Side-chain swaps in a minibinder against a DUF5615 protein

The target was a DUF5615 domain-containing protein from Thermaceae, possibly one domain of a longer chain. The site consisted mainly of its C-terminal strands and a nearby loop.

Target sequence: MANKVLLDENIPTAVLWWCISQGFDAMTAREAGLVGRSDSELNAFLHREGRVLITLDLDFSDPVKLPVGPGRIVLRPWITDGELMVRLLRRMMPLGLPRAGELFVVQVNGIARYGVEI

Starting 90-residue minibinder: MKIFLIYYPYIGPLSKEQLEQLRKLAKEFAKKGMEFRVIRFEPYNADEFFSEFKNYGYVIRIINDDGSEEFHPFKNFDDVLSFLKELLSQ

In silico complex, binder last:
């Protein structure tokens, strides 16, 4: 199956083009009509579509407070730059996309992974 | 009340026996209307959310009904079990 992702509204266009170039089924929160919607509405959409969320929002780095759903990637660039974010994603890709219940926090110096087991 | 056991697998993965013990506790918590989850955390130079507890192999995070949170760190699994059993006895 194609890898399905949803990009948060603050993700630069360079990341969208990169996802498309990798053959991902990629869409933005704006295209999905999710800008300004609650976390609950976002999570319902992600679950319904089976989409991995790609976001910059640190609030999503907490797997306890915000259910992870079909998978979540939090990018932590030290500057907001599309080329840096693409490099972070390239570094992540040997692990593959996170599966349901998995959260990857992707930083310049490494990748932290959470997985719900019980 | 919601209860989360967060553990760092670099100290060793949870054994089949340990997982079975935690599943039994999860059923007991559920009988009391309490959510219990187990989260594997694999840090790689990440200090942001649990930096004050990074020298412990286990953290129990409790979210109370009023939204307040408690963090209880442990260095070994037996102490985790003792703490969880004490919670059940309340």
């Amino acid at each position: 199956m194609a890898n399905k992702v949803l990009l948060d509204e603050n993700i630069p266009t360079a990341v969208l083009w990169w996802c498309i170039s990798q053959g991902f089924d990629a869409m933005t929160a704006r295209e999905a009509g999710l800008v300004g919607r609650s976390d609950s509405e976002l999570n319902a959409f992600l679950h319904r579509e089976g989409r991995v969320l790609i976001t910059l929002d640190l609030d999503f780095s907490d797997p306890v407070k915000l259910p992870v759903g079909p998978g979540r990637i939090v990018l932590r660039p030290w500057i907001t730059d599309g080329e840096l974010m693409v490099r972070l994603l390239r570094r992540m890709m040997p692990l593959g996309l996170p599966r349901a219940g998995e959260l990857f926090v992707v930083q310049v110096n490494g990748i932290a992974r959470y997985g719900v087991e019980i | 009340m919601k209860i989360f056991l967060i553990y760092y697998p670099y100290i060793g993965p949870l054994s089949k026996e340990q997982l079975e013990q935690l599943r039994k506790l999860a059923k007991e918590f559920a009988k009391k209307g309490m959510e219990f989850r187990v989260i594997r955390f694999e840090p790689y130079n990440a200090d942001e959310f649990f930096s004050e507890f990074k020298n412990y192999g286990y953290v129990i995070r409790i979210i109370n009904d009023d939204g307040s949170e408690e963090f209880h760190p442990f260095k070994n699994f037996d102490d985790v079990l003792s703490f969880l059993k004490e919670l059940l006895s309340q």

Every structure here was modeled, and every binding outcome was a prediction rather than a measurement.

At the start, the binder's second strand paired with the target's last, V38, R40 and E42 making backbone hydrogen bonds along the stretch from target R113 to I118. Binder F4, R61 and I63 gathered around V64 in the target's loop. Each mutant was compared with the reference, the best design up to that point.

The swap F4Q was predicted to weaken binding greatly. F4, on the binder's first strand, had rested against target V64, and with glutamine there was no reliable model of the complex. A polar amide was probably a poor partner for the nonpolar valine. The reference stayed as it was.

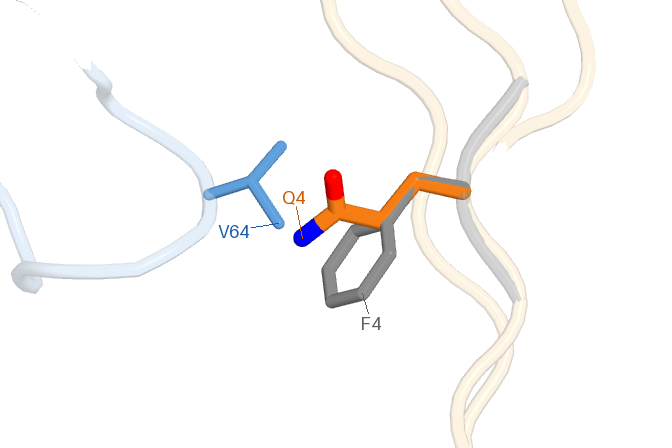
F4Q overlaid on the earlier pose, with the old side chain gray, the new one orange and target V64 blue. Throughout, dashed lines are the polar contacts of just the one model drawn; the text goes by what most predictions agree on, which may be fewer bonds.

Y7H, E42D and I63L together were computed to be neutral and were not kept. Each new residue did much the same job: histidine still hydrogen-bonded to target E117, aspartate held the backbone bond and salt bridge to target R113, though not the packing, and leucine covered target V64. New contacts elsewhere brought no net gain.

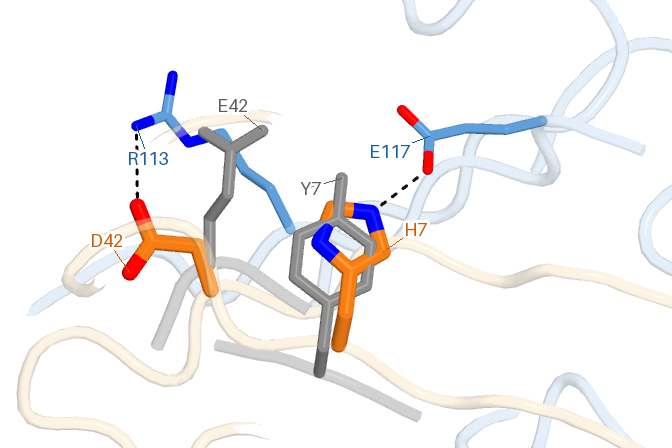
E42D and Y7H with target R113 and E117.

F36D with A46Q was expected to hurt badly and was dropped. On the binder, strand residue F36 had only grazed target I118, and loop residue A46 had no lasting contact, so the contacts did not explain why no dependable complex emerged. Replacing an aromatic strand residue with a charge may have disturbed the binder's own fold.

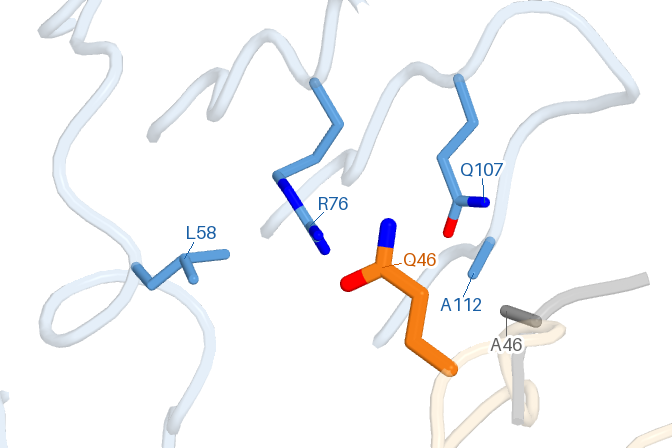
A46Q overlaid on the earlier pose, with target L58, R76, Q107 and A112.

The mutant F4W, I39Y, R61F underperformed severely in silico and was discarded. Binder F4 and R61 had touched target V64, R61 had also paired with target D62, and I39 had leaned on target Y114. The mutant found no convincing placement. Crowding by larger rings or the missing charge could have been responsible.

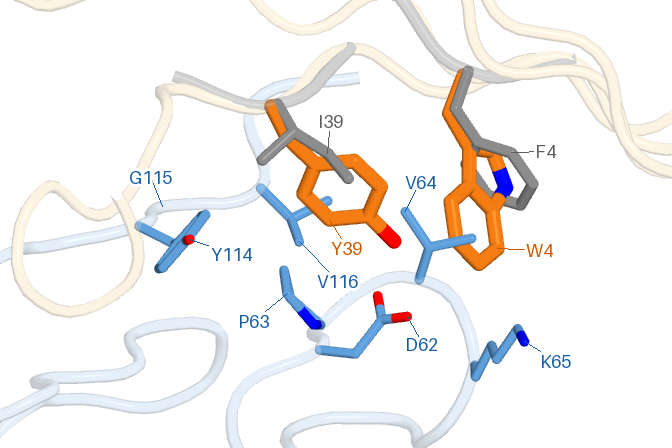
I39Y and F4W overlaid on the earlier pose, with target D62 to K65 and Y114 to V116.

Y44S with K85R was predicted to strengthen binding, and this mutant became the reference. In the loop after the binder's second strand, tyrosine had lain against target N109, G110 and I111, whereas serine sat against G110, I111 and A112. Binder R40 lost its salt bridge to target E117. Position 85, on the second helix, made no stable contact either way, so a better fit of the short serine seemed the likelier cause, though the swaps were not separated.

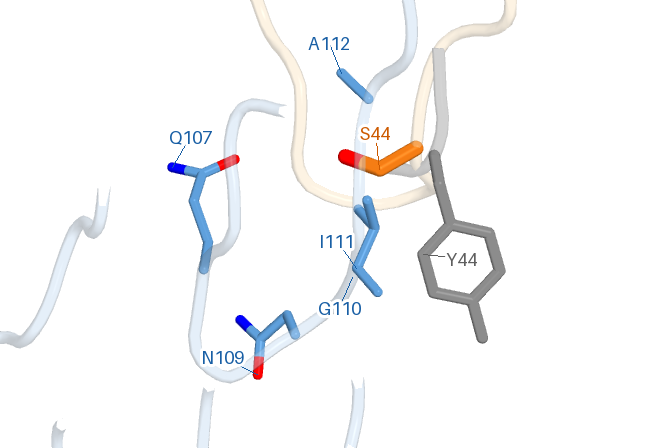
Y44S with target Q107 and N109 to A112.

F41L plus D47N was computed to be highly unfavorable, leaving the reference unchanged. F41, in the binder's pairing strand, had pressed on target Y114, while loop residue D47 only brushed target Q107 and A112. No trustworthy complex formed. Loss of the aromatic ring was a plausible cause, but D47N could have contributed.

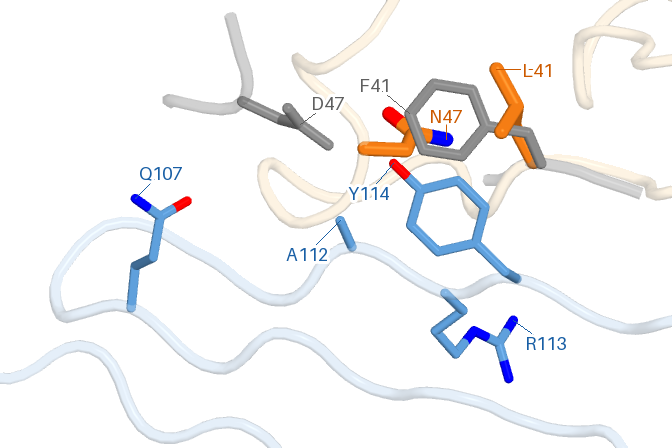
F41L and D47N overlaid on the earlier pose, with target Q107 and A112 to Y114.

A46T was expected to make little difference and was not adopted. Alanine and threonine alike just skimmed target Q107 and N109, so the added hydroxyl found no steady partner on the target. The salt bridge from binder R40 to target E117 returned without evident benefit.

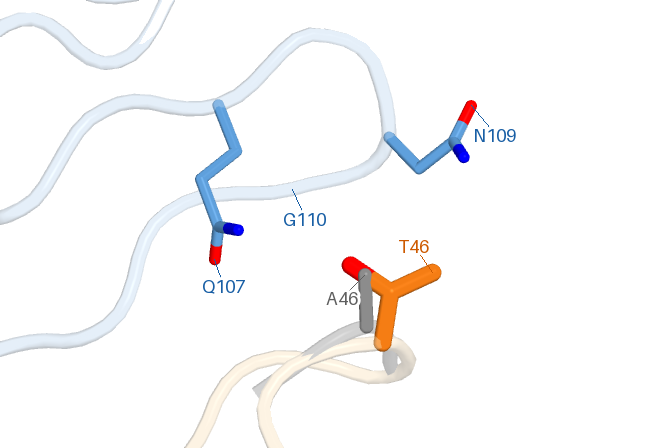
A46T with target Q107, N109 and G110.

I6Y outperformed the reference in silico and was carried forward. Isoleucine, on the binder's first strand, had made no lasting contact, while the longer tyrosine lightly touched target D62, P63, V64 and Y114. Binder I39 now met target V64, and R40 formed salt bridges with target E102 and E117. Binder R61 lost both its packing against target V64 and its close approach to the like-charged target K65. The gain may have owed as much to these adjustments as to the ring's own contacts.

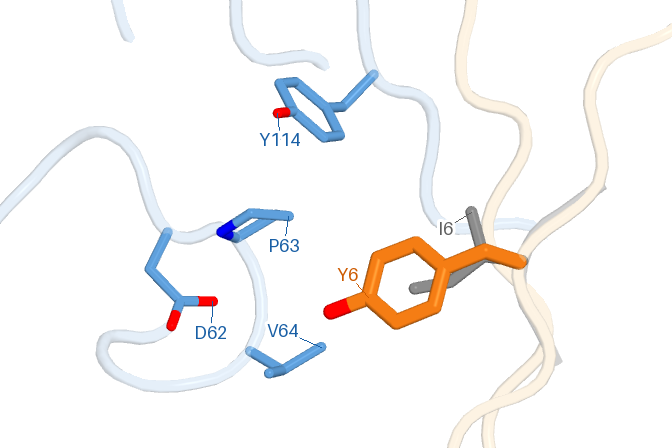
I6Y with target D62, P63, V64 and Y114.

For R37D, binding was predicted to weaken sharply, so arginine stayed. From the second strand, it had lain against target I118 and hydrogen-bonded to its backbone, and the mutant could not be placed with any certainty. Aspartate is shorter and cannot donate that bond, and its charge may have been unwelcome near target E117 and the end of the modeled chain.

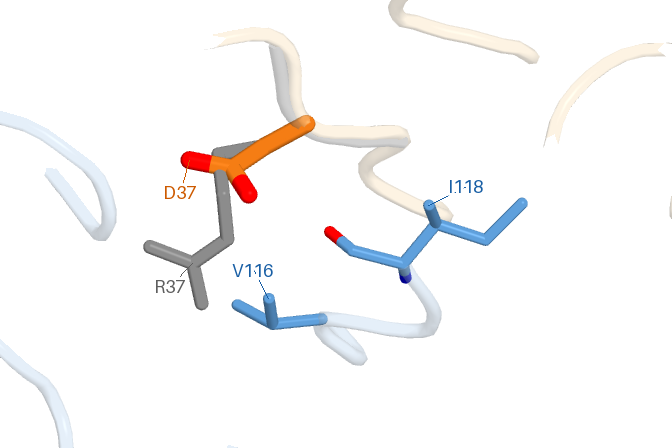
R37D overlaid on the earlier pose, with target V116 and I118.

K2R, P43T and S44D were together computed to be favorable, giving a new reference. Binder R2 reached the backbone of target V64, where lysine had made no stable contact. T43 hydrogen-bonded to the backbone of target I111, which proline had merely grazed. D44 kept serine's contact with target G110 and added a salt bridge to target R91 and hydrogen bonds to the I111 backbone. Binder Y6 also settled against target Y114, and F41 against target A112. All three swaps added polar contacts, so none could take sole credit.

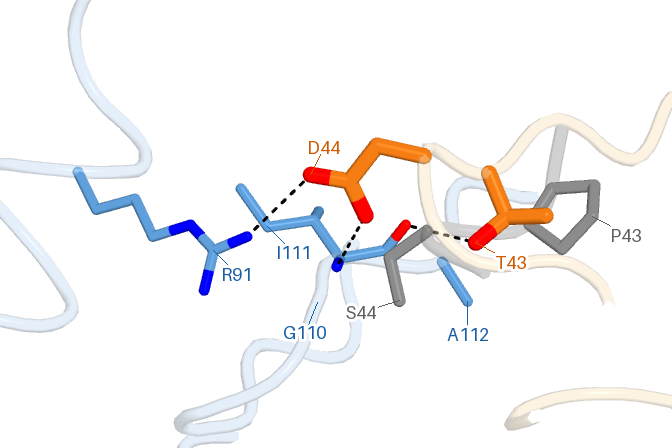
S44D and P43T with target R91 and G110 to A112, the old binder overlaid on the new pose.

Combining Y6I, F41Y and D44Y was expected to hurt greatly, and none was kept. Binder I6 no longer reached target Y114, and Y41 held Y114 but lost target A112. Y44 retained a backbone bond to target I111 but had no charge to offer target R91. The mutant undid parts of earlier gains, which probably accounted for much of the decline.

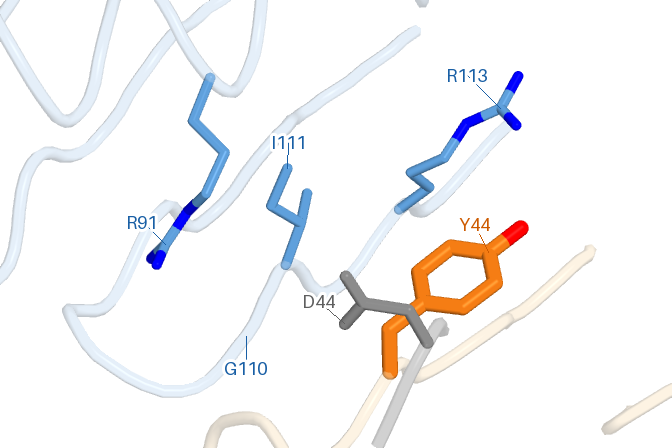
D44Y with target R91, G110, I111 and R113.

The mutant E17K, E20S, F41L underperformed in silico and was set aside. Positions 17 and 20, on the binder's first helix, had no steady contact before or after. Leucine still met target Y114 but not A112, and neighboring binder residues T43, D44 and N45 lost polar links to target I111, R91 and N109, respectively. This suggested that phenylalanine braced the adjoining loop, although F41L was never tested alone.

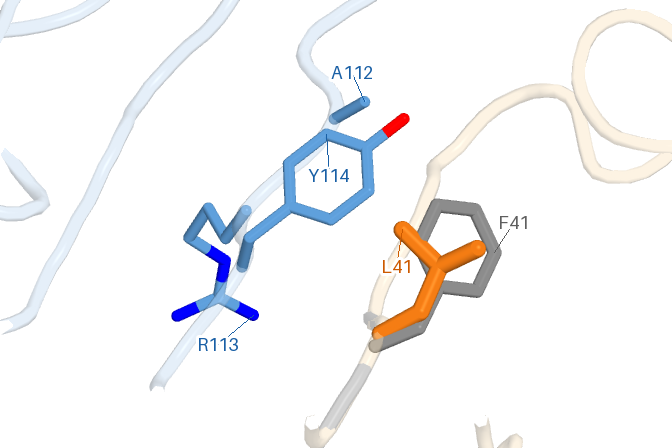
F41L with target A112, R113 and Y114.

V38H with R40L was predicted to weaken binding drastically and was rejected. Both positions belonged to the strand pairing, V38 bonding to the backbone of target E117 and I118, and R40 to that of target G115. The mutant gave no credible complex. Although those bonds came from the main chain, the side chains presumably helped hold the strand in place by packing against target I118 and E117.

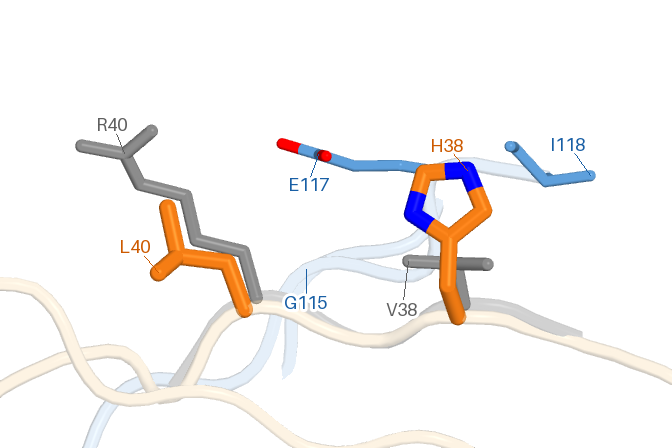
R40L and V38H overlaid on the earlier pose, with target G115, E117 and I118.

On its own, E42D was computed to be strongly unfavorable, so glutamate remained. Aspartate preserved the backbone bond, packing and salt bridge with target R113, leaving no local explanation. Farther along, binder E48 lost its hold on target Q107 and N109. The same swap had been tolerated alongside Y7H and I63L in the starting design, so the cost of a shorter side chain apparently depended on the surrounding sequence.

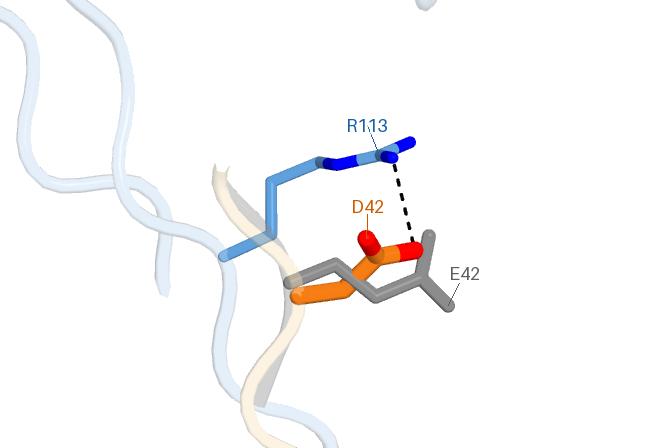
E42D with target R113.

E48P was expected to hurt and was not retained. This loop glutamate had hydrogen-bonded to target Q107 and N109, whereas proline only brushed target R76 and Q107. Binder D44 lost its salt bridge, and F49 came away from target Q107 and G110. Proline has no polar side-chain group and restricts the backbone, so it may have reshaped the loop.

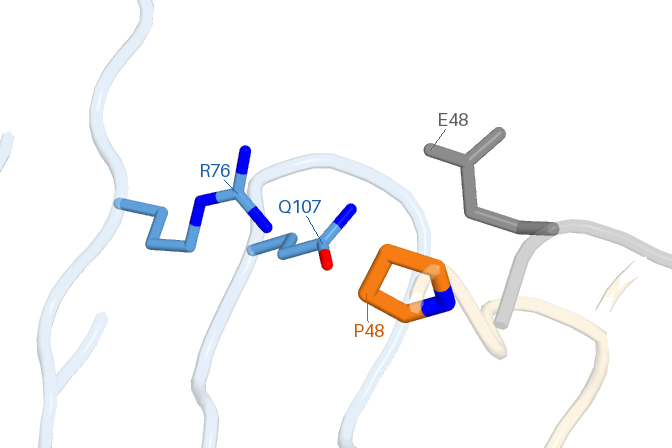
E48P with target R76 and Q107, the old binder overlaid on the new pose.

I63M roughly matched the reference in silico and did not replace it. Isoleucine, on the binder's third strand, had by now only a glancing contact with target V64 and K65. Methionine lay against K65, but binder E69 lost its salt bridge to that lysine, perhaps an even trade.

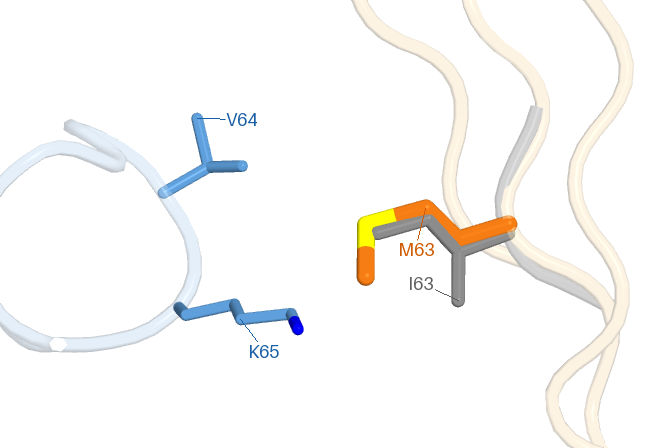
I63M with target V64 and K65.

D44Q was predicted to weaken binding by a wide margin, and aspartate stayed. Glutamine kept the main-chain bond to target I111 but lost the side-chain bond there, the salt bridge to target R91 and the contact with target G110. Binder F49 also slipped off target G110 and I111. This single swap suggested that the position favored a short, negatively charged side chain.

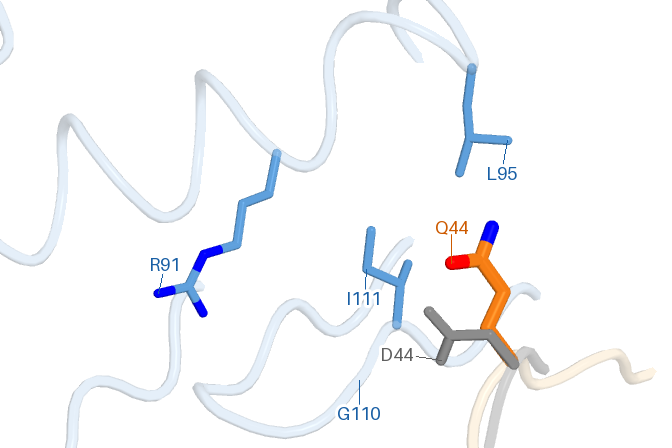
D44Q with target R91, L95, G110 and I111.

V38Y with I63F was computed to be very unfavorable and was left behind. Both rings found contacts, Y38 with target E117 and I118, and F63 with target V64 and K65. However, position 38 lost its backbone bond to target I118, binder R23 lost its packing there, and binder Y7 and R40 lost theirs against target E117. The added bulk may have pried open the end of the strand pair.

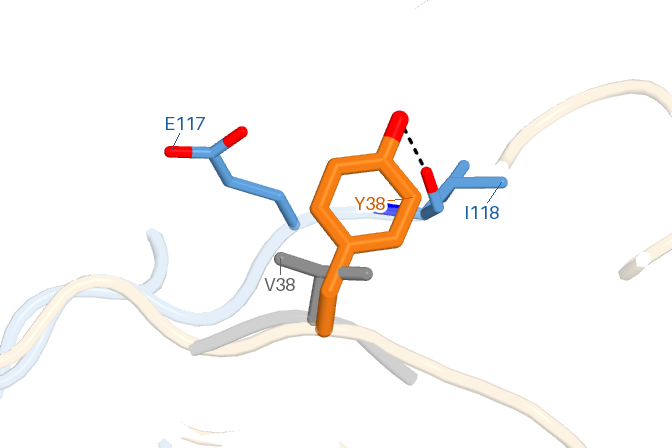
V38Y with target E117 and I118.

The best design overall carried K2R, I6Y, P43T, Y44D (by way of serine) and K85R. It was predicted to bind far better than the start, with a confidently modeled interface.

Final sequence: MRIFLYYYPYIGPLSKEQLEQLRKLAKEFAKKGMEFRVIRFETDNADEFFSEFKNYGYVIRIINDDGSEEFHPFKNFDDVLSFLRELLSQ

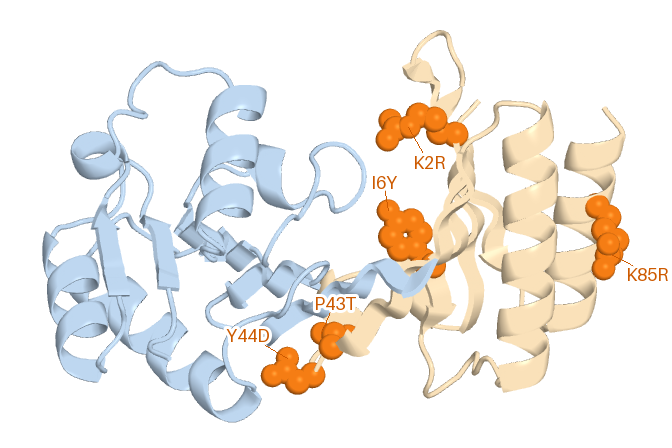
The final complex, with the target pale blue, the binder pale orange and side chains that differ from the start as orange spheres.

The predictions favored a binder that paired backbone to backbone with target I111 to I118. Along that stretch of the binder, they preferred arginine at 37, compact valine at 38, arginine at 40, phenylalanine at 41 and glutamate at 42, followed by threonine at 43 and a short, acidic aspartate at 44 facing target R91. Around this core, binder Y6, I39 and F41 covered target Y114, and nonpolar F4 covered target V64. Binder E48 hydrogen-bonded to target Q107 and N109 with F49 packed alongside, while R61 and E69 complemented the charges of target D62 and K65.

The clearest things to avoid, each predicted from a single swap, were glutamine at 4 or 44, aspartate at 37, proline at 48 and, in the final setting, aspartate at 42. Combined swaps also argued, less directly, against rings at 38, replacements for F41 and several larger aromatics at once near target V64 and Y114. Extra side-chain contact was not expected to help where it came at the cost of the strand pairing.